# Mutating a nanobody against a bacterial DUF4019 protein

The target, a bacterial DUF4019 domain-containing protein: MKPVLLSLACFGLLNFLPAQAAAPDGVEKAKLAAQHWLALTDRQQYAQSWQQAAGFFKASIPQSTWVKALKTNRAPLGRLKSRQLKFSAFTKTLPKAPKGNYVLLHYRSVFERQANVTETVTTLLDKGGVWRVAGYSIQR

The starting nanobody: QVQLVESGGGLVQAGGSLRLSCAASGSSFTPLIMGWYRQAPGKQRELVAAISINGLTDYADSVKGRFTLSRDNAKNTVYLQMNSLKPEDTAVYYCNVFIFGPYWGQGTQVTVSS

Co-folded model of the target and the binder:
């Protein structure tokens, strides 16, 4: 920045930078985190899905309550047949949650015993700069 | 608390059009996802269409090309333009919005007569 000039920041044109590049990278990392987390639920590893969730999630619901909820709402649907990410949305604010970096992922999924299921995964850039699941909703 | 006000349902002949609207009030947050589900008698509820805060959409295959979903973020309102209506489109249509979790309207009846 010595030459300030510029703006260089400006050269920003070039390359800068950081903020713009980070947003796309963050969404892609959030998609990967959600994909890995959903695989735990698909394998009925419900306790592990709680253990690998964001701190905010774990503070909001006890593990045993979470496991019971997935046994009630996810397990009856049976084996996953397909899952398609339809869109994602980034936000820094959610009601009743800390300010942060959140990516919401909207999937349309087909299970052995139920077609046309909507899965919504909320991810959060958590402590240590790691994207983790902070919410999950399954609707049909 | 969030309240959803649905309007625009009714009776229409096959081939006709209707426009549904749903306004979300009681929250200063713009919903991340807005959309519509429907439930016909004796059938399970199904997604009709959903739209992200950025305007990206997801349509059920049965309505693609006939229905158009749009939203006005300044008014927290979602619109479903339903064209070329068929008797198979007869159902109760439920507004759905997602902020931190899902919120549902009370439903509006759409009846398409042959």
């Amino acid at each position: 920045m010595k030459p300030v000039l510029l703006s260089l920041a400006c050269f920003g044109l070039l390359n800068f930078l950081p903020a713009q590049a980070a947003a796309p990278d963050g969404v892609e990392k959030a998609k990967l985190a959600a994909q890995h987390w959903l695989a735990l639920t698909d394998r009925q590893q419900y306790a592990q899905s709680w253990q690998q969730a964001a701190g905010f999630f774990k503070a909001s619901i006890p593990q045993s309550t979470w496991v019971k909820a997935l046994k009630t709402n996810r397990a009856p649907l049976g084996r996953l047949k397909s899952r398609q990410l339809k869109f994602s949305a980034f936000t820094k604010t959610l009601p009743k949650a800390p300010k942060g970096n959140y990516v919401l992922l909207h999937y349309r999924s087909v299970f052995e015993r139920q077609a046309n299921v909507t899965e919504t995964v909320t991810t959060l850039l958590d402590k240590g700069g790691v994207w983790r699941v902070a919410g999950y909703s399954i609707q049909r | 608390q969030v309240q959803l006000v649905e309007s625009g349902g009714g009776l229409v002949q096959a081939g006709g059009s209707l426009r549904l609207s749903c306004a979300a009030s009681g929250s200063s947050f713009t919903p991340l996802i807005m959309g519509w589900y429907r439930q016909a008698p004796g059938k399970q509820r199904e997604l009709v269409a959903a739209i992200s805060i950025n305007g990206l959409t997801d349509y059920a295959d049965s309505v693609k090309g006939r229905f158009t979903l749009s939203r006005d973020n300044a008014k927290n309102t979602v619109y479903l333009q339903m064209n070329s209506l068929k008797p198979e489109d007869t159902a109760v249509y439920y507004c759905n919005v997602f902020i931190f979790g899902p919120y549902w309207g009370q439903g509006t009846q759409v009846t398409v007569s042959s």

The site lay mainly on the target's β-strands, where Phe87, Leu104 and His106 met the binder's CDR1 and CDR2, with the positively charged Lys86 and Arg108 alongside. CDR3 reached the target's Leu94–Pro95 loop, helical Phe56 and polar Ser137 and Gln139. Numbering is sequential along each chain, not by an antibody scheme.

All structures and binding effects here are predictions and may be mistaken. Each mutant was compared with the baseline, the best design up to that point, and mutations were always on the binder.

## 1. Leu32 to Ser and Phe98 to Ser

Leu32 in CDR1 lay against the target's Thr91 and Leu104, and Phe98 in CDR3 against Leu104, Thr120 and Ser137. Predicted binding was about unchanged, so the baseline stayed. Both serines only grazed the target, but the binder's Ile99 gained packing on Leu94 and a backbone hydrogen bond to Thr122, which may have compensated.

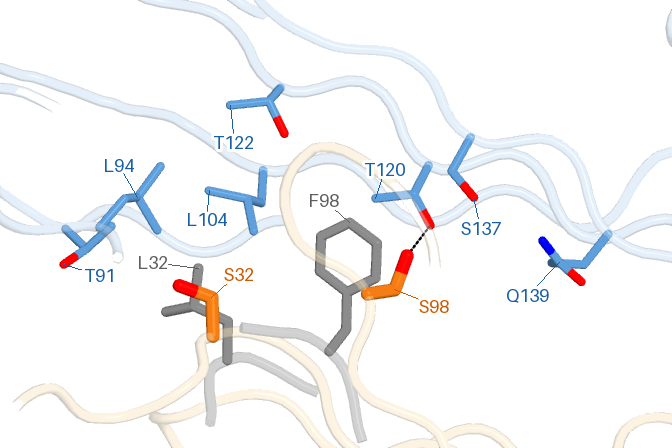
Leu32 to Ser and Phe98 to Ser near the target's Thr91, Leu104 and Thr120, with old side chains gray, new ones orange and target residues blue. In every panel, a dashed line is a polar contact in that particular model; only those that persist from model to model count as bonds in the text.

## 2. Phe98 to Ser

This time only the ring covering the target's Leu104, Thr120 and Ser137 was replaced. The model found the mutant about as likely to bind, and it was not kept. Ser98 hydrogen-bonded to the target's Gln139, suggesting that a small polar residue could stand in for the ring on this partly polar patch.

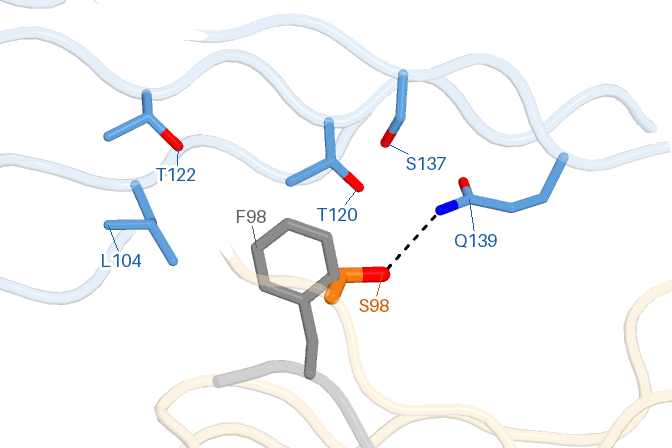
Phe98 to Ser beside the target's Leu104, Thr120, Ser137 and Gln139.

## 3. Asp58 to Gln and Phe100 to Ser

Asp58 in CDR2 formed salt bridges with the target's Lys86 and Arg108 and a hydrogen bond with His106. Phe100 in CDR3 rested on the target's Phe56 and Leu94. The predicted effect was strongly negative, and no reliable pose emerged. Losing the charge, the hydrophobic ring or both could have been responsible.

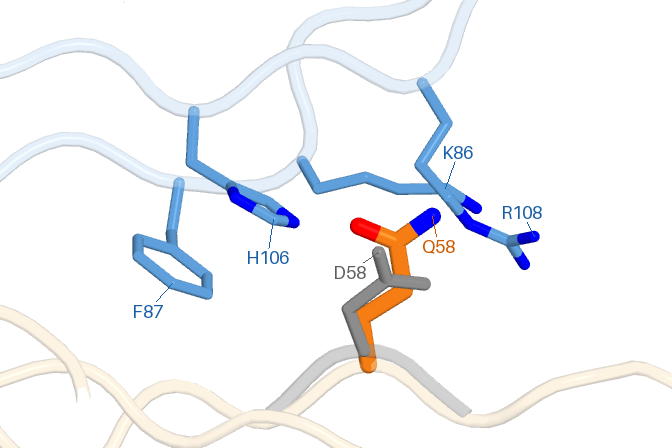
Asp58 to Gln, overlaid on the baseline pose, with the target's Lys86, His106 and Arg108.

## 4. Phe29 to Gly and Asp58 to Glu

Phe29 in CDR1 touched the target's Thr93, Leu94 and Pro95, while Asp58 bridged Lys86 and Arg108. By the model, this mutant was less likely to bind, and its placement was uncertain. Glutamate keeps the charge but reaches one carbon further, perhaps a poorer fit, though the glycine could also have contributed.

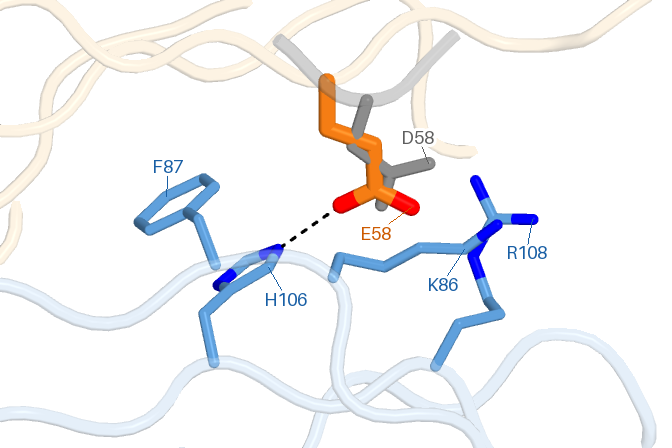
Asp58 to Glu near the target's Lys86, His106 and Arg108.

## 5. Ser52 to Val and Phe100 to Ala

Ser52 in CDR2 sat against the target's Phe87, and Phe100 against Phe56 and Leu94. Predicted binding fell sharply, leaving no dependable pose. Both mutants lacking the ring at 100 had now fared badly, hinting that this hydrophobic patch needed covering, but each carried a second mutation.

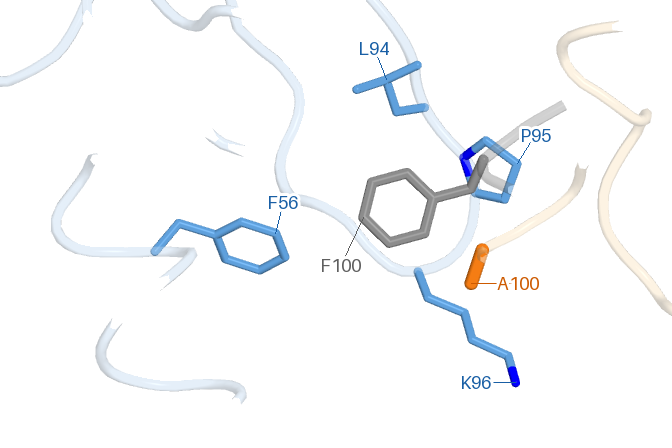
Phe100 to Ala beside the target's Phe56, Leu94 and Pro95.

## 6. Asp58 to Tyr and Tyr59 to Phe

Both CDR2 residues engaged the target's Arg108, Asp58 through its charge and Tyr59 through a backbone hydrogen bond. The mutant was far less likely to bind, by the model, which could not dock it convincingly. Phenylalanine retains the backbone groups, so the bulky, uncharged ring at 58 seemed the likelier cause.

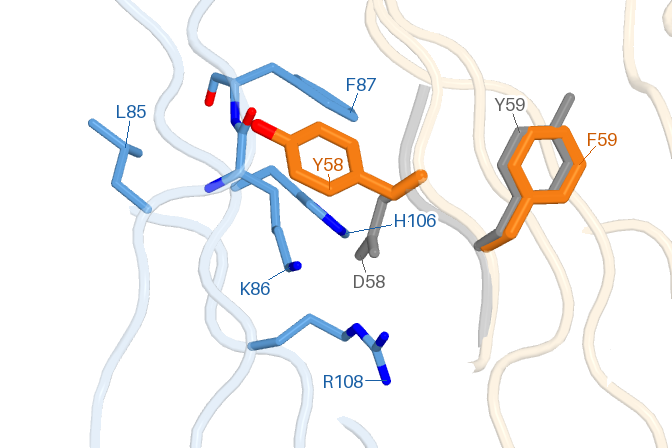
Asp58 to Tyr and Tyr59 to Phe, overlaid on the baseline pose, near the target's Lys86, His106 and Arg108.

## 7. Phe29 to Leu and Asp58 to Tyr

Phe29 lay along the target's Thr93–Pro95 loop, and Asp58 among Lys86, His106 and Arg108. Again the predicted effect was strongly negative, without a trustworthy pose. Tyr58 was common to this mutant and the previous one, strengthening the inference that the basic cluster favored a compact acid.

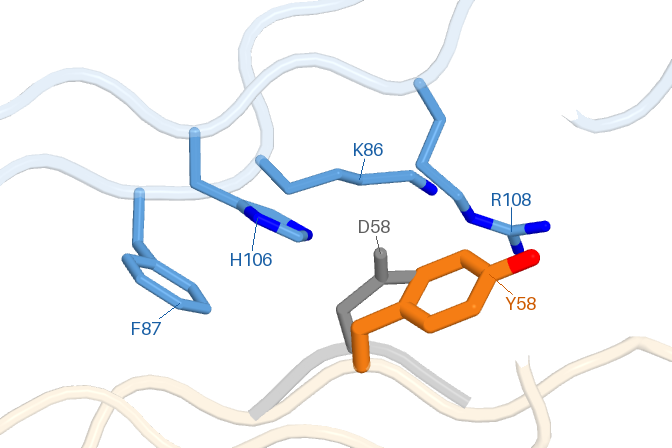
Asp58 to Tyr, overlaid on the baseline pose, with the target's Lys86, Phe87, His106 and Arg108.

## 8. Phe98 to Asn and Pro102 to Asp

In CDR3, Phe98 covered the target's Leu104, Thr120 and Ser137, and Pro102 leaned on Gln139. The predicted effect was positive, and this became the baseline. Asn98 made little contact, whereas Asp102 hydrogen-bonded to Ser137 and Gln139, and the framework's Tyr37 and Trp104 packed against Gln139. A carboxylate suits those hydrogen-bond donors, although neither mutation was tested alone.

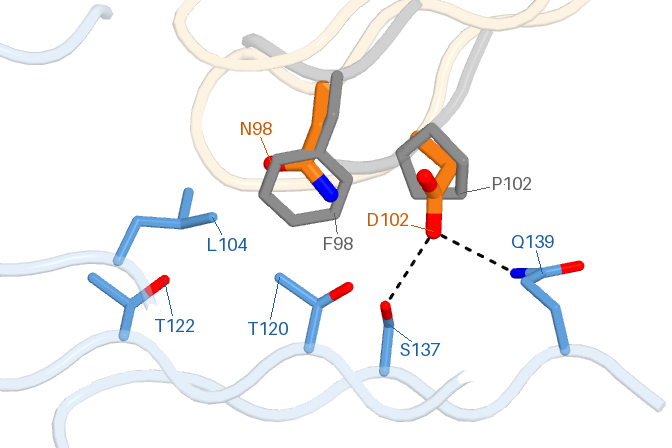
Phe98 to Asn and Pro102 to Asp near the target's Thr120, Ser137 and Gln139.

## 9. Leu56 to Ile

The binder's Leu56, in CDR2, packed against the target's Phe87. The model judged the mutant more likely to bind, and it was carried forward. Ile56 touched the same ring, while the binder's Asp58 lost its salt bridge to Lys86, so the contacts did not explain the gain.

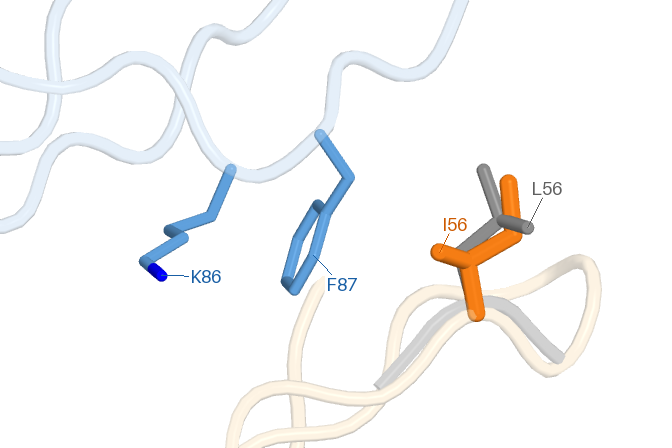
Leu56 to Ile beside the target's Lys86 and Phe87.

## 10. Ile56 to Glu and Phe100 to Tyr

Ile56 rested on the target's Phe87, and Phe100 by now contacted the target's Phe56, Leu94, Pro95, Ala97, Thr122 and Ala134. The pair had a positive predicted effect and joined the baseline. Glu56 still lay against Phe87, but Tyr100 only brushed Pro95. The binder's Arg45 gained a hydrogen bond to Gln139, and its Ala50 left Phe87. These shifts offered no clear explanation.

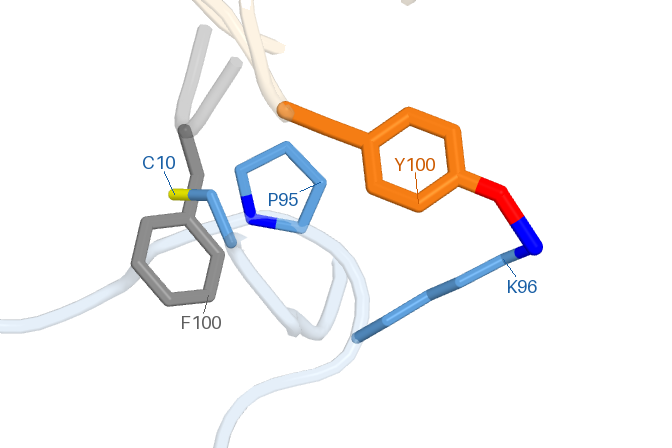
Phe100 to Tyr, with the old binder overlaid on the new pose, near the target's Cys10, Pro95 and Lys96.

## 11. Leu32 to Asn and Asp58 to Ile

Leu32 contacted the target's Thr91 and Leu104, while Asp58 held a salt bridge to Arg108 and a hydrogen bond to His106. Binding became much less likely, by the model, and no pose was credible. Since polar serine at 32 had been tolerated in the first mutant, suspicion fell on Ile58, whose side chain can make neither bond.

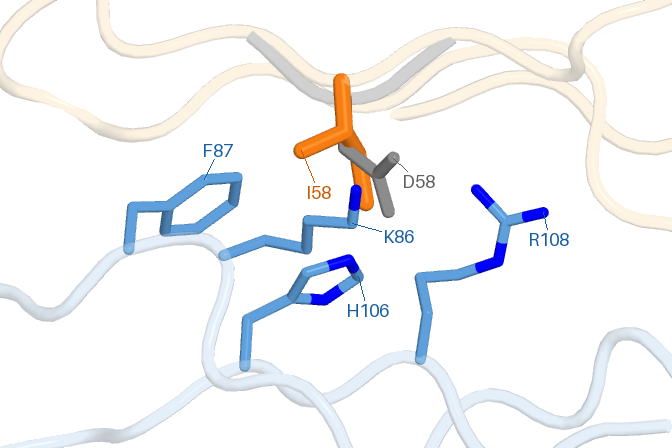
Asp58 to Ile, overlaid on the baseline pose, among the target's Lys86, His106 and Arg108.

## 12. Phe29 to Gly and Ile33 to Phe

In CDR1, Phe29 touched the target's Thr93–Pro95 loop, and Ile33 reached Phe87 and His106. This mutant was predicted to be more likely to bind and became the baseline. Gly29 made no lasting contact, but Phe33 spread across the target's Phe87, Ser88, Ala89, Leu104, Leu105, His106 and Thr120. The broad ring plausibly filled the strand surface better, though its effect was not isolated. Tolerance of Gly29 here also pointed toward Glu58 as the fourth mutant's problem.

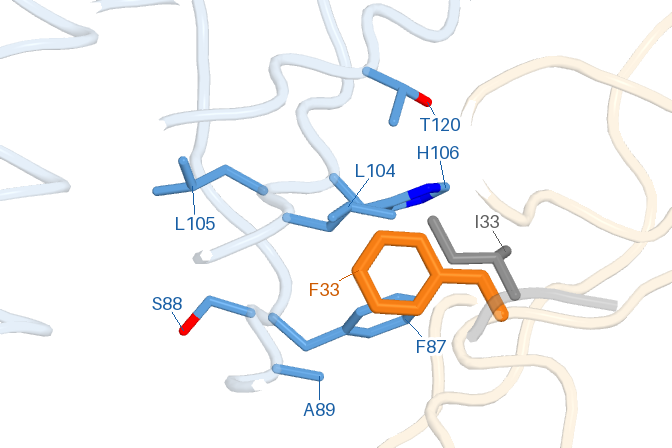
Ile33 to Phe against the target's Phe87, Ala89, Leu104, His106 and Thr120.

## 13. Tyr100 to Arg

In this baseline, Tyr100 nestled among the target's Phe56, Leu94, Ala97, Thr122 and Ala134, hydrogen-bonding to the Ala134 backbone. The predicted effect was negative, so tyrosine stayed. Arg100 kept the first three contacts and bonded to the backbone of Pro95 and Lys96, but lost Thr122 and Ala134. A flexible, charged chain apparently suited this largely hydrophobic pocket less well than a ring.

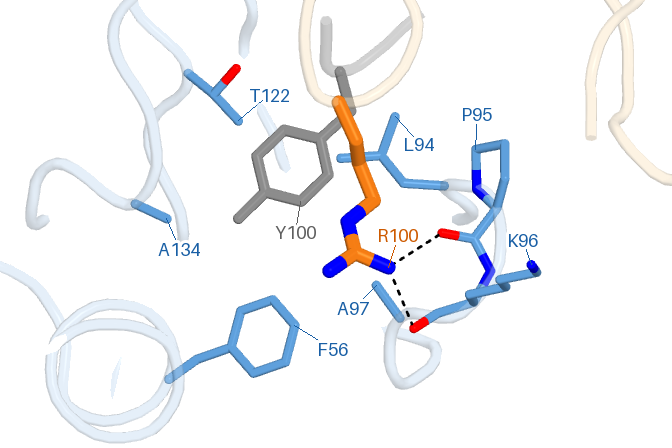
Tyr100 to Arg among the target's Phe56, Leu94, Pro95, Lys96 and Ala134.

## 14. Asp58 to Glu and Tyr100 to Phe

Asp58 once more bridged the target's Lys86 and Arg108, and Tyr100 bonded to the Ala134 backbone. The model rated this mutant less likely to bind, and it was set aside. Glu58 retained its bonds to His106 and Arg108 but lost the Lys86 salt bridge. Phe100 preserved the packing but lacked the hydroxyl for Ala134. Either loss may have mattered.

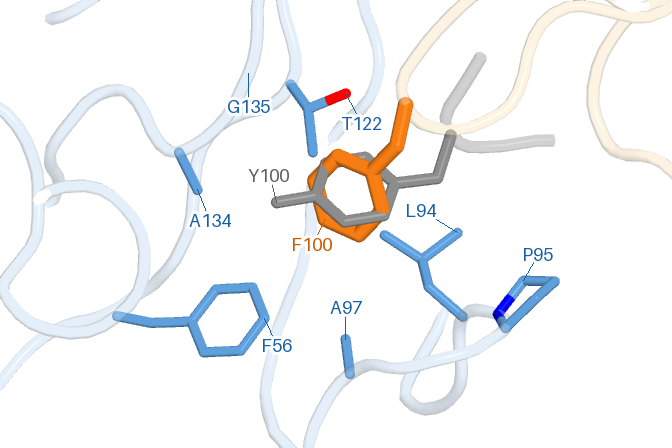
Tyr100 to Phe near the target's Phe56, Leu94, Thr122 and Ala134.

## 15. Phe33 to Ile and Asp102 to Pro

Phe33 covered the target's strands from Phe87 across to Thr120, and Asp102 bonded to Ser137 and Gln139. Restoring both starting residues had a large negative predicted effect, and the baseline stood. The pose shifted, with Ile33 reaching only Phe87 and Leu104, and Pro102 hardly meeting Gln139. The binder's Asp58 also lost its Lys86 salt bridge, suggesting that one or both replaced residues had steadied the wider interface.

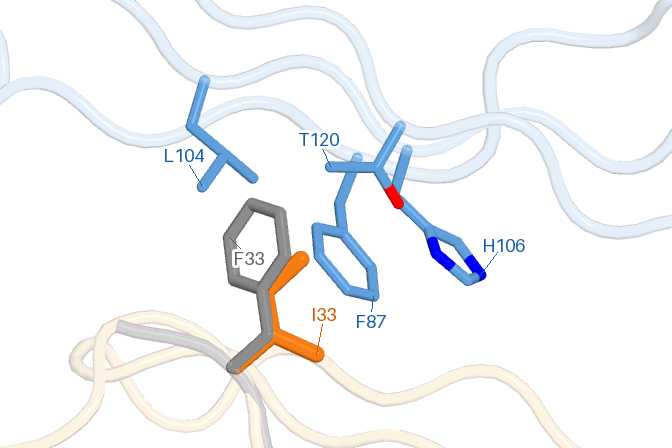
Phe33 to Ile, with the old binder overlaid on the new pose, near the target's Phe87, Leu104, His106 and Thr120.

## The final design

The best design was the twelfth mutant: QVQLVESGGGLVQAGGSLRLSCAASGSSGTPLFMGWYRQAPGKQRELVAAISINGETDYADSVKGRFTLSRDNAKNTVYLQMNSLKPEDTAVYYCNVNIYGDYWGQGTQVTVSS

It differed from the start at Gly29, Phe33, Glu56, Asn98, Tyr100 and Asp102. By the model it was far more likely to bind, and its interface was predicted with confidence.

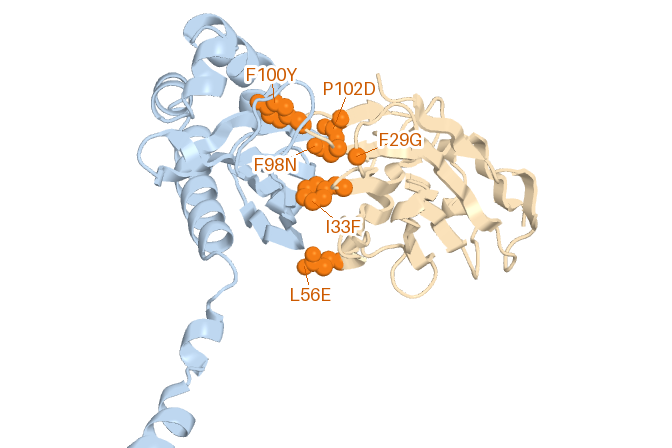
The final complex, with the target pale blue, the binder pale orange and side chains differing from the start as orange spheres.

## What this target wants

The predictions favored two aromatic anchors and two short acids on the binder. Phenylalanine at 33 covered the target's strands around Phe87, Leu104 and His106. Tyrosine at 100 filled the pocket by the target's Phe56 and Leu94 and bonded to the Ala134 backbone. Aspartate at 58 matched the target's Lys86, His106 and Arg108, and aspartate at 102 matched Ser137 and Gln139. Binder positions 29 and 98 could do without their rings, and 56 accepted either isoleucine or glutamate.

The predictions argued against replacing Asp58, even with glutamate, against small residues or arginine at 100, and against giving up Phe33 and Asp102 together. Most of that evidence came from paired mutations, so each residue's individual contribution remains an inference.